Interviewer: A phenylalanine sits among methionines and leucines on a helical face of our target, the control of competence regulator ComK (YlbF/YmcA family) from Oscillospiraceae. The sequence may be just one domain of it.

The target is: MDVIKLTRELGKAIQEDDNYKLFTAAKEKADSDAGLQDLIGKFNLKRMDMSNAVSSQEPDQEKLEALDKELKELYDTVMKNPTMIEFNATKKAVDNMMNFINQILTASINGEDPFTVEEATHECSGSCGSCGGCH

The starting minibinder, 83 residues long, is: NRKERKKEAKKSFKESEKSIKELIKRIIAAKIELKKIDDDDDDDSKKKKKKIKKKIKTLVKIAINNFRMGIFMFWLYMNFPGN

The two are predicted to dock like this:
């Protein structure tokens, strides 16, 4: 069987998978959630306030501490937003599926039987390094 | 649009990088100030040292938080088109 043809069929199967469909729906919901986008905007504006305070000629330690506290509170509020929670959960499911696919392919190139590969249980695989939401 | 997301993500991360560099400068300056305080055991010298040590500890925490939040914003830009 042609390897590329099978890979294109795998790609189509990924797009029809329920985990992928839930992820794309959750991503669209997050992109259009005005409340969540407003929270992210406020968080980013507060990051700019911190950047300005850090760069000021006269350091104000109490101002830096207050800004840090506000940033942590905004971050927590973003991560507790129901739309953000749904997005993170569906992204984790897709990441787990893609990781398992990669494990099967890696086993095959290493000369192992792809049908003997067991799914690894990994709560923070692949997405933790770019996301402050791993906790 | 993917190209635009990468540009915004890089710009956002550069802001965090700039802030971290300034925080490191402040930490270094505070460490130098701490070393200049006489090692006398009078109450004024001990109070000054404690205040500067607390300042350093806070600045380090803020630098770590700034770095993590910069990574988080990079991740947001790569996953969401905009806000």

How does the binder meet that phenylalanine?

Designer: Met69, Phe72 and Met73, on the binder's second helix, gather around it, the target's Phe43. The first helix runs past the target's Arg47, Ser51 and Val54. Every structure and outcome here is a prediction, with no measured affinity behind it. We compare each mutant with the template, the best design so far. Replaced residues are always the binder's, and their contacts are the target's.

Interviewer: Take valine in place of Ile62 and arginine in place of Asn79, both on the second helix. Ile62 rests against Met50, Leu64 and Asp68, and Asn79 against Phe87 and Lys91.

Designer: The mutant is far less likely to bind, by the model, and has no reliable placement. Valine may underfill its site, or arginine may repel the target's Lys91.

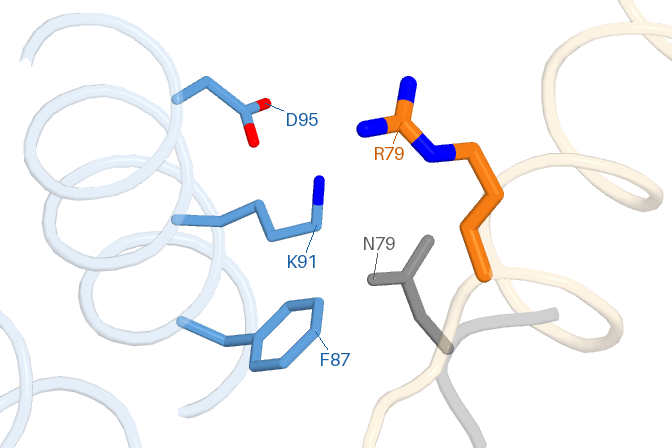
Arginine in place of Asn79 near the target's Phe87, Lys91 and Asp95, with the old side chain gray, the new one orange and target residues blue. In every panel, a dashed line is a polar contact in that particular model; the text goes by what most predictions agree on, which may be fewer bonds.

Interviewer: And asparagine in place of Ile62, with tyrosine in place of Asn79?

Designer: That scores far below the template, again without a trustworthy pose. Burying a polar amide against methionine and leucine is plausibly costly, though tyrosine could contribute.

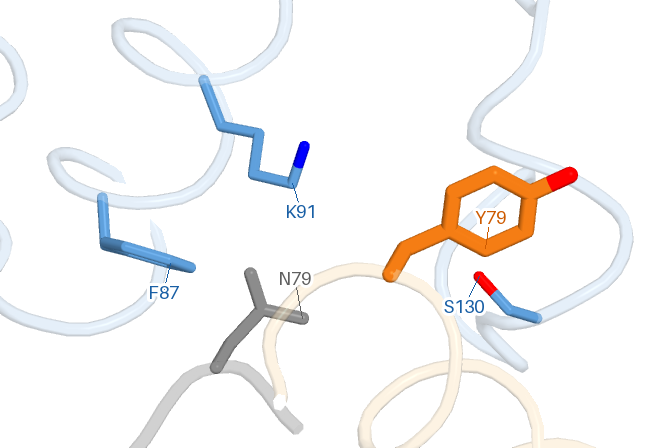
Tyrosine in place of Asn79, laid onto the template's pose near the target's Phe87 and Lys91.

Interviewer: What about leucine in place of Arg26 and valine in place of Pro81? Arg26, on the first helix, hydrogen-bonds to the backbone of Ala53, Val54 and Ser56 and touches Pro59. Pro81, in the tail loop, grazes Lys27 and Asp31.

Designer: By the model, this one is more likely to bind, so it becomes the template, with both changes. Leu26 keeps only the Pro59 contact, a natural nonpolar pairing. Val81 makes a backbone hydrogen bond to Gln37, perhaps because the loop is freed of proline's ring. Either could be responsible.

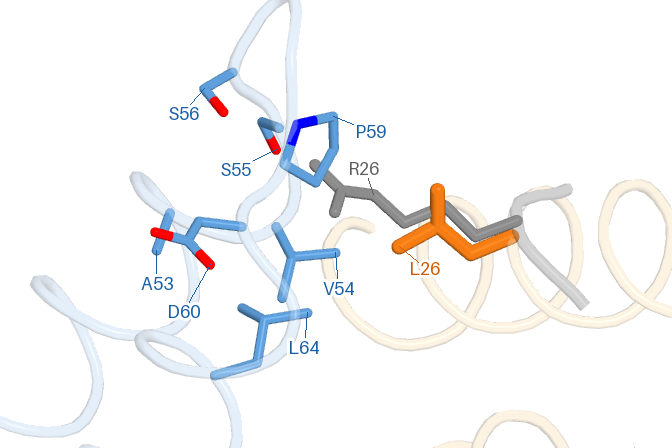
Leucine in place of Arg26 beside the target's Ala53, Val54, Ser56 and Pro59.

Interviewer: Next, isoleucine in place of Glu22 and valine in place of Phe72. Glu22, on the first helix, touches Val54 and Ser55. Phe72 nestles among Phe43, Tyr75, Val78 and Met79.

Designer: It scores below the template. Ile22 keeps both neighbors, but Val72 loses Phe43 and Val78, suggesting it is too short for this hydrophobic pocket.

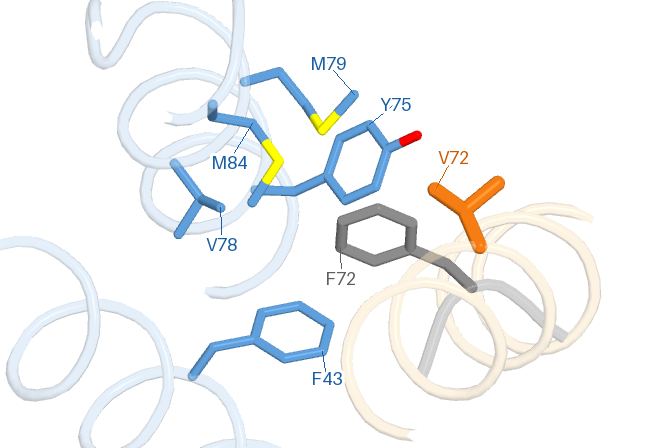
Valine in place of Phe72 near the target's Phe43, Tyr75, Val78 and Met79.

Interviewer: Suppose we have alanine in place of Phe72, plus methionine in place of Leu76, which contacts Ile40 and Met84 from the same helix.

Designer: Binding becomes less likely, by the model. The pose shifts, Ala72 reaches only Tyr75, and Met76 trades Ile40 for Met79. A flexible methionine probably cannot make up for the missing ring.

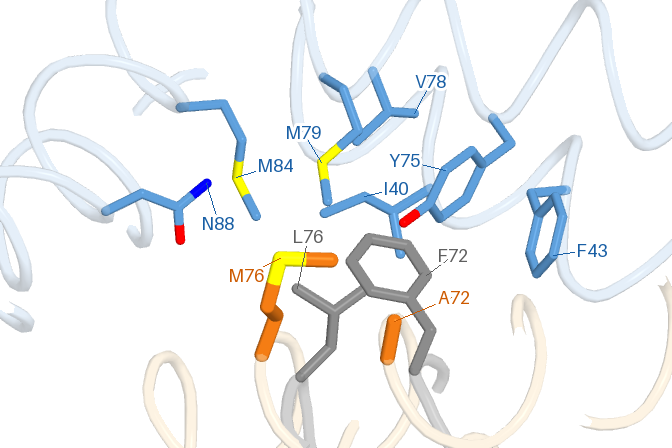
Alanine in place of Phe72 and methionine in place of Leu76, near the target's Ile40, Phe43, Tyr75, Met79 and Met84.

Interviewer: How about asparagine in place of Ile62 with glutamate in place of Asn79? In this template, Ile62 also touches Glu65, while Asn79 contacts Phe87 and makes a backbone hydrogen bond with Lys27.

Designer: The mutant falls far below the template, and the model cannot place it with confidence. Nearby target lysines might welcome glutamate, so I suspect the lost hydrophobic side chain at 62.

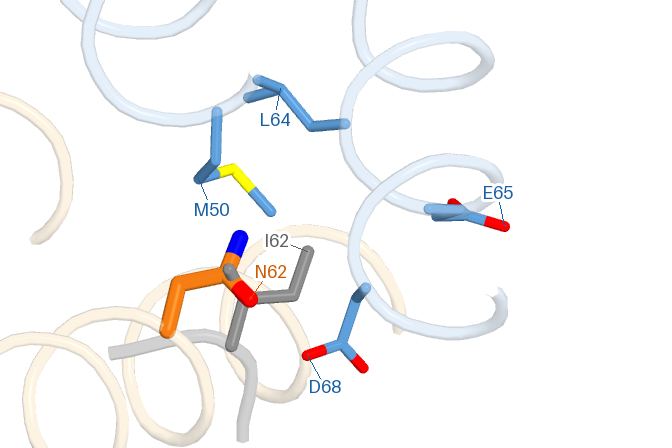
Asparagine in place of Ile62, laid onto the template's pose by the target's Met50, Leu64, Glu65 and Asp68.

Interviewer: Then leucine in place of Ile62 and leucine in place of Asn79?

Designer: Much less likely to bind, by the model. Leu62 keeps Leu64 and Asp68 but loses Met50 and Glu65, while Leu79 lies against Phe87 and Lys91 without the Lys27 bond. Shape may matter at 62 as well as greasiness, although 79 has changed each time too.

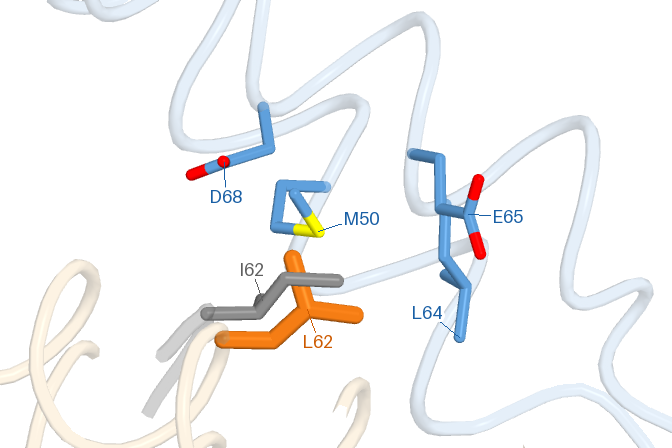
Leucine in place of Ile62 near the target's Met50, Leu64, Glu65 and Asp68.

Interviewer: Consider tyrosine in place of Ile62 and glutamine in place of Met69, which touches Phe43, Leu71 and Lys72.

Designer: This scores far below the template, and no dependable pose emerges. Tyrosine may be too bulky, and glutamine brings polarity to a largely nonpolar patch.

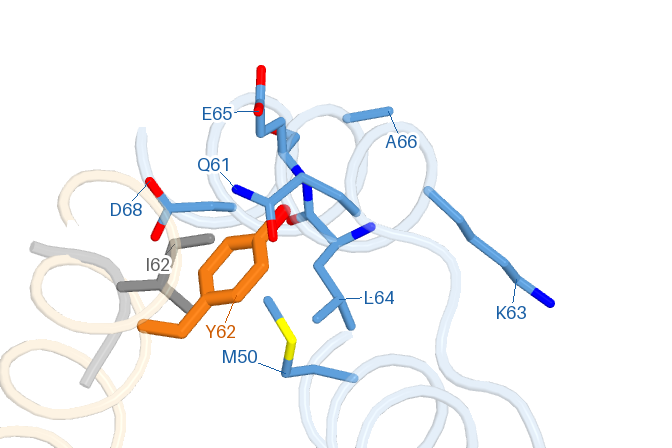
Tyrosine in place of Ile62, laid onto the template's pose by the target's Met50, Leu64, Glu65 and Asp68.

Interviewer: What of histidine in place of Leu59 and histidine in place of Asn65? Along the second helix, Leu59 leans on Gln61 and Asn65 hydrogen-bonds to Asp68.

Designer: The pair scores below the template. His65 preserves the bond, but His59 leaves Gln61 and only brushes Leu64. That lost contact may be the cost.

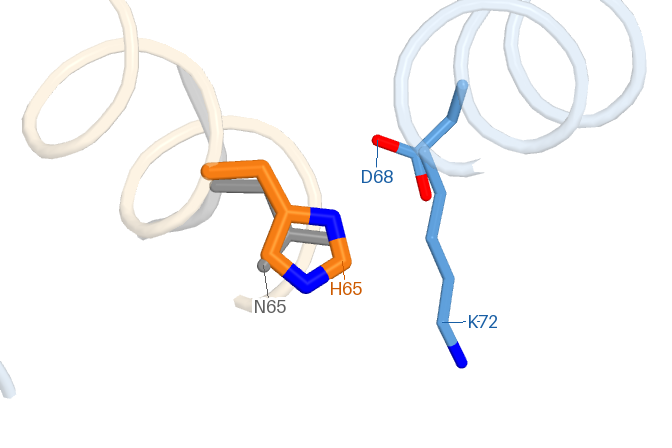
Histidine in place of Asn65 beside the target's Asp68 and Lys72.

Interviewer: Now phenylalanine in place of Glu15 and tyrosine in place of Phe72. Glu15, on the first helix, touches Met48 and hydrogen-bonds to Ser51.

Designer: By the model, binding is far less likely. Phe15 keeps its neighbors but cannot form that bond, and the binder's Ser16 and Ser19 lose theirs to Arg47 and Ser51. Tyr72 bonds to Asn88 but lets go of Phe43 and Val78. Both polar pairing and pocket fit seem to suffer.

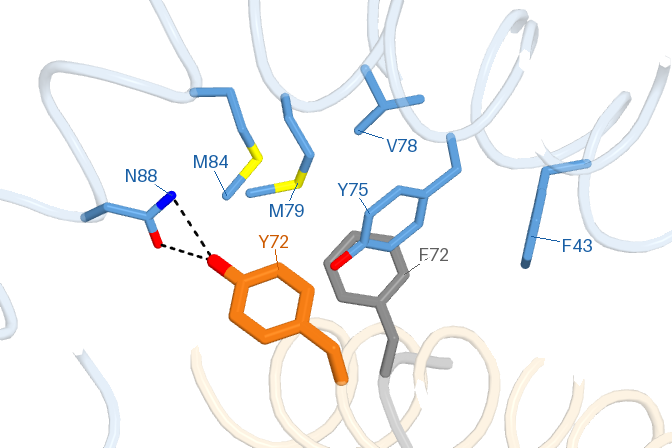
Tyrosine in place of Phe72 near the target's Phe43, Tyr75, Met79 and Asn88.

Interviewer: And phenylalanine in place of Trp75, with proline in place of Gly82? Trp75, on the second helix, covers Met84, Phe87 and Lys91. Gly82, in the tail, skims Gln37 and Ile40.

Designer: It scores about level with the template, which stays. Phe75 keeps Phe87 and Lys91 and exchanges Met84 for Gly132, while Pro82 settles against Ile40. A smaller ring may suffice, or proline may offset a loss.

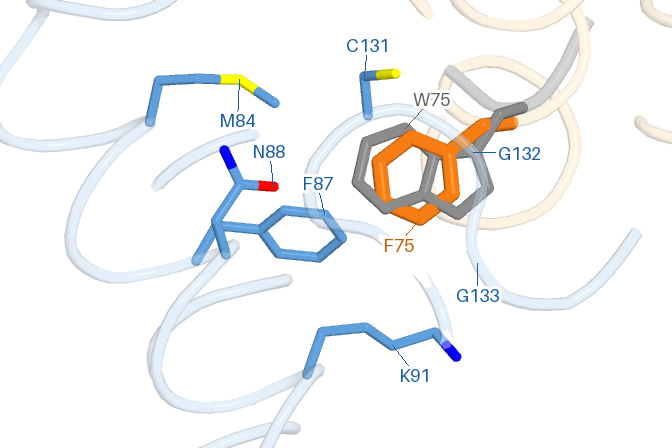
Phenylalanine in place of Trp75 near the target's Met84, Phe87, Lys91 and Gly132.

Interviewer: What happens with valine in place of Glu22 and tyrosine in place of Asn83, the tail's tip, which hardly reaches Gln37 and Gly41?

Designer: The mutant is less likely to bind, by the model. Val22 loses Ser55, while Tyr83 finds Lys91, Val94 and Met98 and hydrogen-bonds to Asp95. With so much added, the contacts don't readily explain the decline.

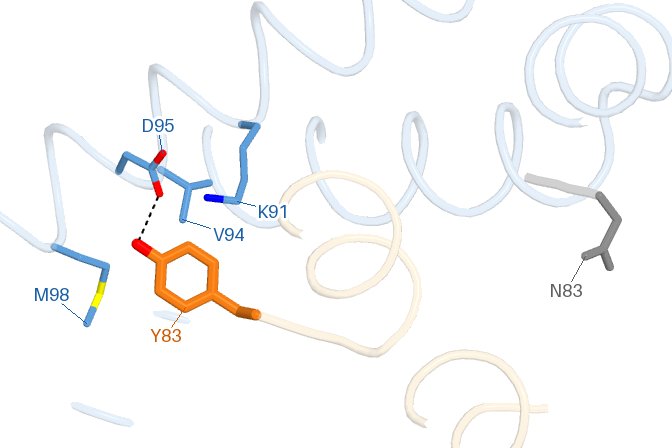
Tyrosine in place of Asn83, with the old binder laid onto the new pose, near the target's Lys91, Val94, Asp95 and Met98.

Interviewer: Take tyrosine in place of Asn79 and leucine in place of Phe80, a loop residue touching Ala30, Ile40, Met84 and Phe87.

Designer: That lands below the template. Tyr79 lies against Phe87 and Lys91 without the Lys27 bond, and Leu80 misses Ile40. Leucine may cover this broad nonpolar patch less fully than a ring.

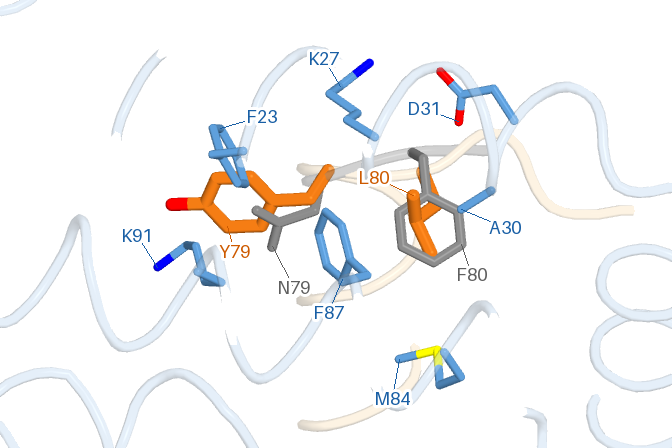
Leucine in place of Phe80 and tyrosine in place of Asn79, near the target's Lys27, Ala30, Met84, Phe87 and Lys91.

Interviewer: On the first helix, histidine in place of Arg5 and alanine in place of Leu23? Arg5 forms a salt bridge with Asp31, close to the like-charged Lys27. Leu23 rests on Val54.

Designer: The score drops far below the template's. His5 has no lasting contact, and Ala23 scarcely reaches Val54. Losing the charge pair or the hydrophobic cover could each loosen this helix.

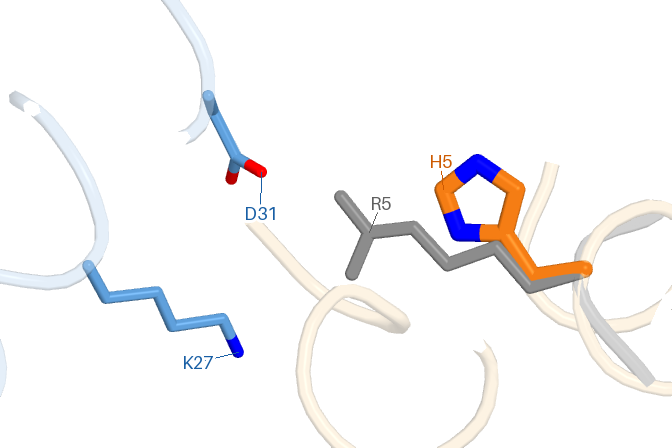
Histidine in place of Arg5 near the target's Lys27 and Asp31.

Interviewer: How does valine in place of Phe72 fare with aspartate in place of Asn79?

Designer: Less likely to bind, by the model. Asp79 keeps its contacts and adds a salt bridge to Lys91, but Val72 touches only Tyr75. The charge pair apparently cannot pay for an underfilled pocket.

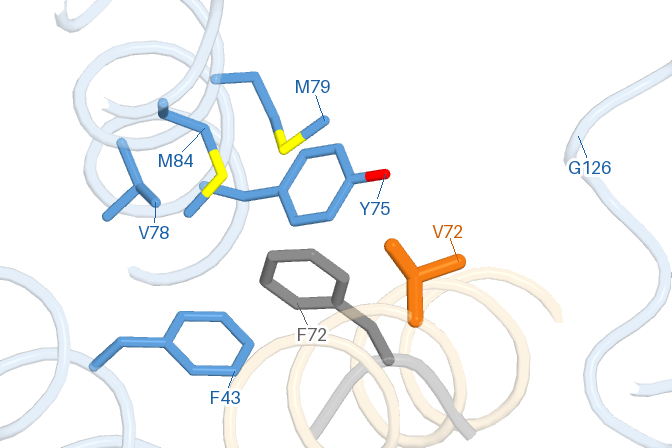
Valine in place of Phe72 beside the target's Phe43, Tyr75, Met79 and Met84.

Interviewer: And serine in place of Phe72, with leucine in place of Lys61, which sits on the second helix near the target's like-charged Lys72?

Designer: It scores below the template. Leu61 removes the repulsion but makes no stable contact. Ser72 hydrogen-bonds to Tyr75 and loses its other neighbors, probably a poor trade for a buried ring.

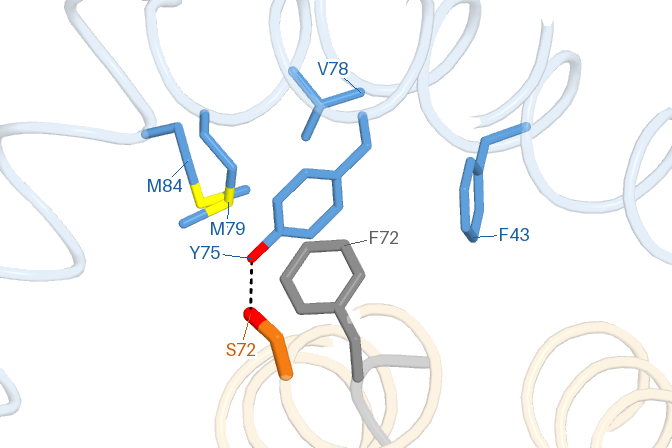
Serine in place of Phe72 near the target's Phe43, Tyr75, Val78 and Met79.

Interviewer: What about glutamine in place of Met69 together with tyrosine in place of Phe72?

Designer: The model makes it much less likely to bind. Gln69 touches Phe43 and Tyr75 but loses Leu71 and Lys72. Tyr72 gains Met84 but again gives up Phe43 and Val78. Added polar groups seem ill suited to this hydrophobic center.

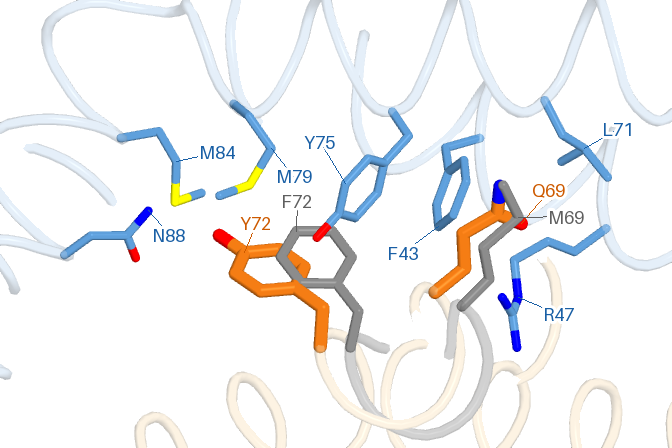
Tyrosine in place of Phe72 and glutamine in place of Met69, near the target's Phe43, Leu71, Tyr75, Met79 and Met84.

Interviewer: Then asparagine in place of Leu59, by the target's Gln61, and tyrosine in place of Met69, by its Phe43, Leu71 and Lys72?

Designer: This scores above the template and replaces it, carrying both changes forward. Asn59 hydrogen-bonds to Gln61, amide to amide. Tyr69 holds Phe43 and Leu71 and swaps Lys72 for Tyr75, so its ring may extend the aromatic cluster, hydroxyl notwithstanding. Neither change is tested alone.

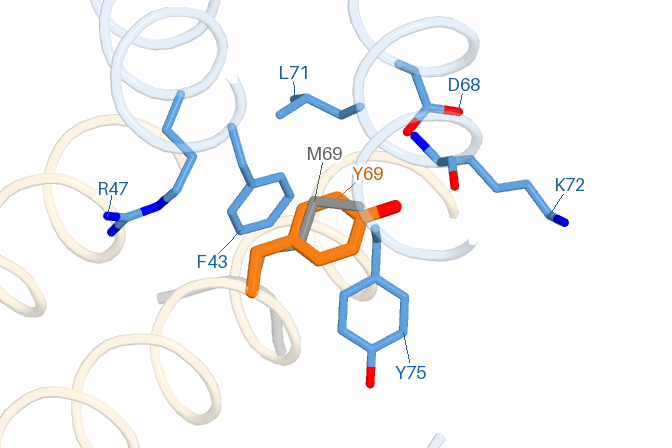
Tyrosine in place of Met69 near the target's Phe43, Leu71, Lys72 and Tyr75.

Interviewer: What about valine in place of Ser19 and lysine in place of Glu22? Ser19, on the first helix, now only grazes Met50, Ser51 and Val54, while Glu22 touches Val54 and Ser55.

Designer: About as likely to bind, by the model, so the template stands. Val19 sits against Ser51 and Val54, and Lys22 keeps only Val54. A small gain and a small loss may cancel.

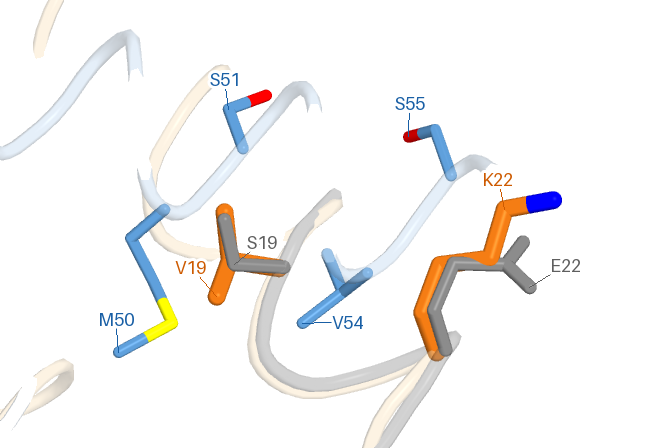
Valine in place of Ser19 and lysine in place of Glu22, near the target's Met50, Ser51, Val54 and Ser55.

Interviewer: Which design comes out best overall?

Designer: The one carrying Leu26, Asn59, Tyr69 and Val81. It scores far above the start, with a confidently predicted interface.

Its sequence is: NRKERKKEAKKSFKESEKSIKELIKLIIAAKIELKKIDDDDDDDSKKKKKKIKKKIKTNVKIAINNFRYGIFMFWLYMNFVGN

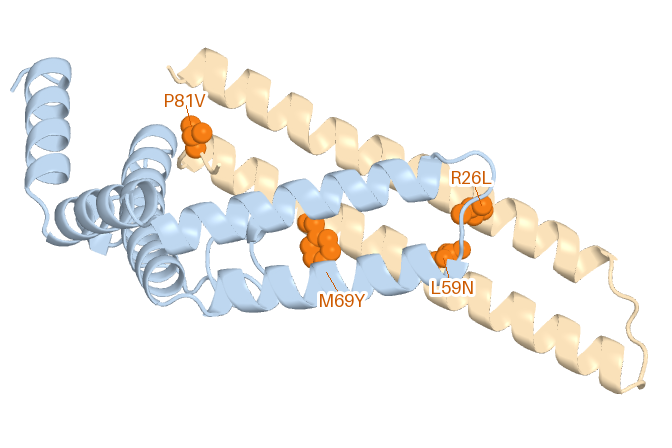
The whole final complex, with the target pale blue, the binder pale orange and side chains that differ from the start as orange spheres.

Interviewer: So what does this target want from a binder?

Designer: Changes always come in pairs here, so single preferences are inferences. The predictions favor a hydrophobic, aromatic center on the binder's second helix: Tyr69, Phe72 and Met73 around the target's Phe43, continued by Leu76, a ring at 75 and the loop's Phe80 across its Ile40, Met84 and Phe87. They also favor Ile62 against the target's Met50 and Leu64, and Leu23 and Leu26 against its Val54 and Pro59.

Around that core they favor polar partners: the binder's Ser12 and Ser16 for Arg47, Glu15 for Ser51, Asn59 for Gln61, and Lys61 and Asn65 for Asp68. Binder positions 19 and 75 appear to allow some variation.

The predictions count against replacing the binder's Ile62 or Asn79, shrinking Phe72 or adding a hydroxyl to it, and putting glutamine at 69. Extra contacts at the rim do not appear to make up for a poorly filled center.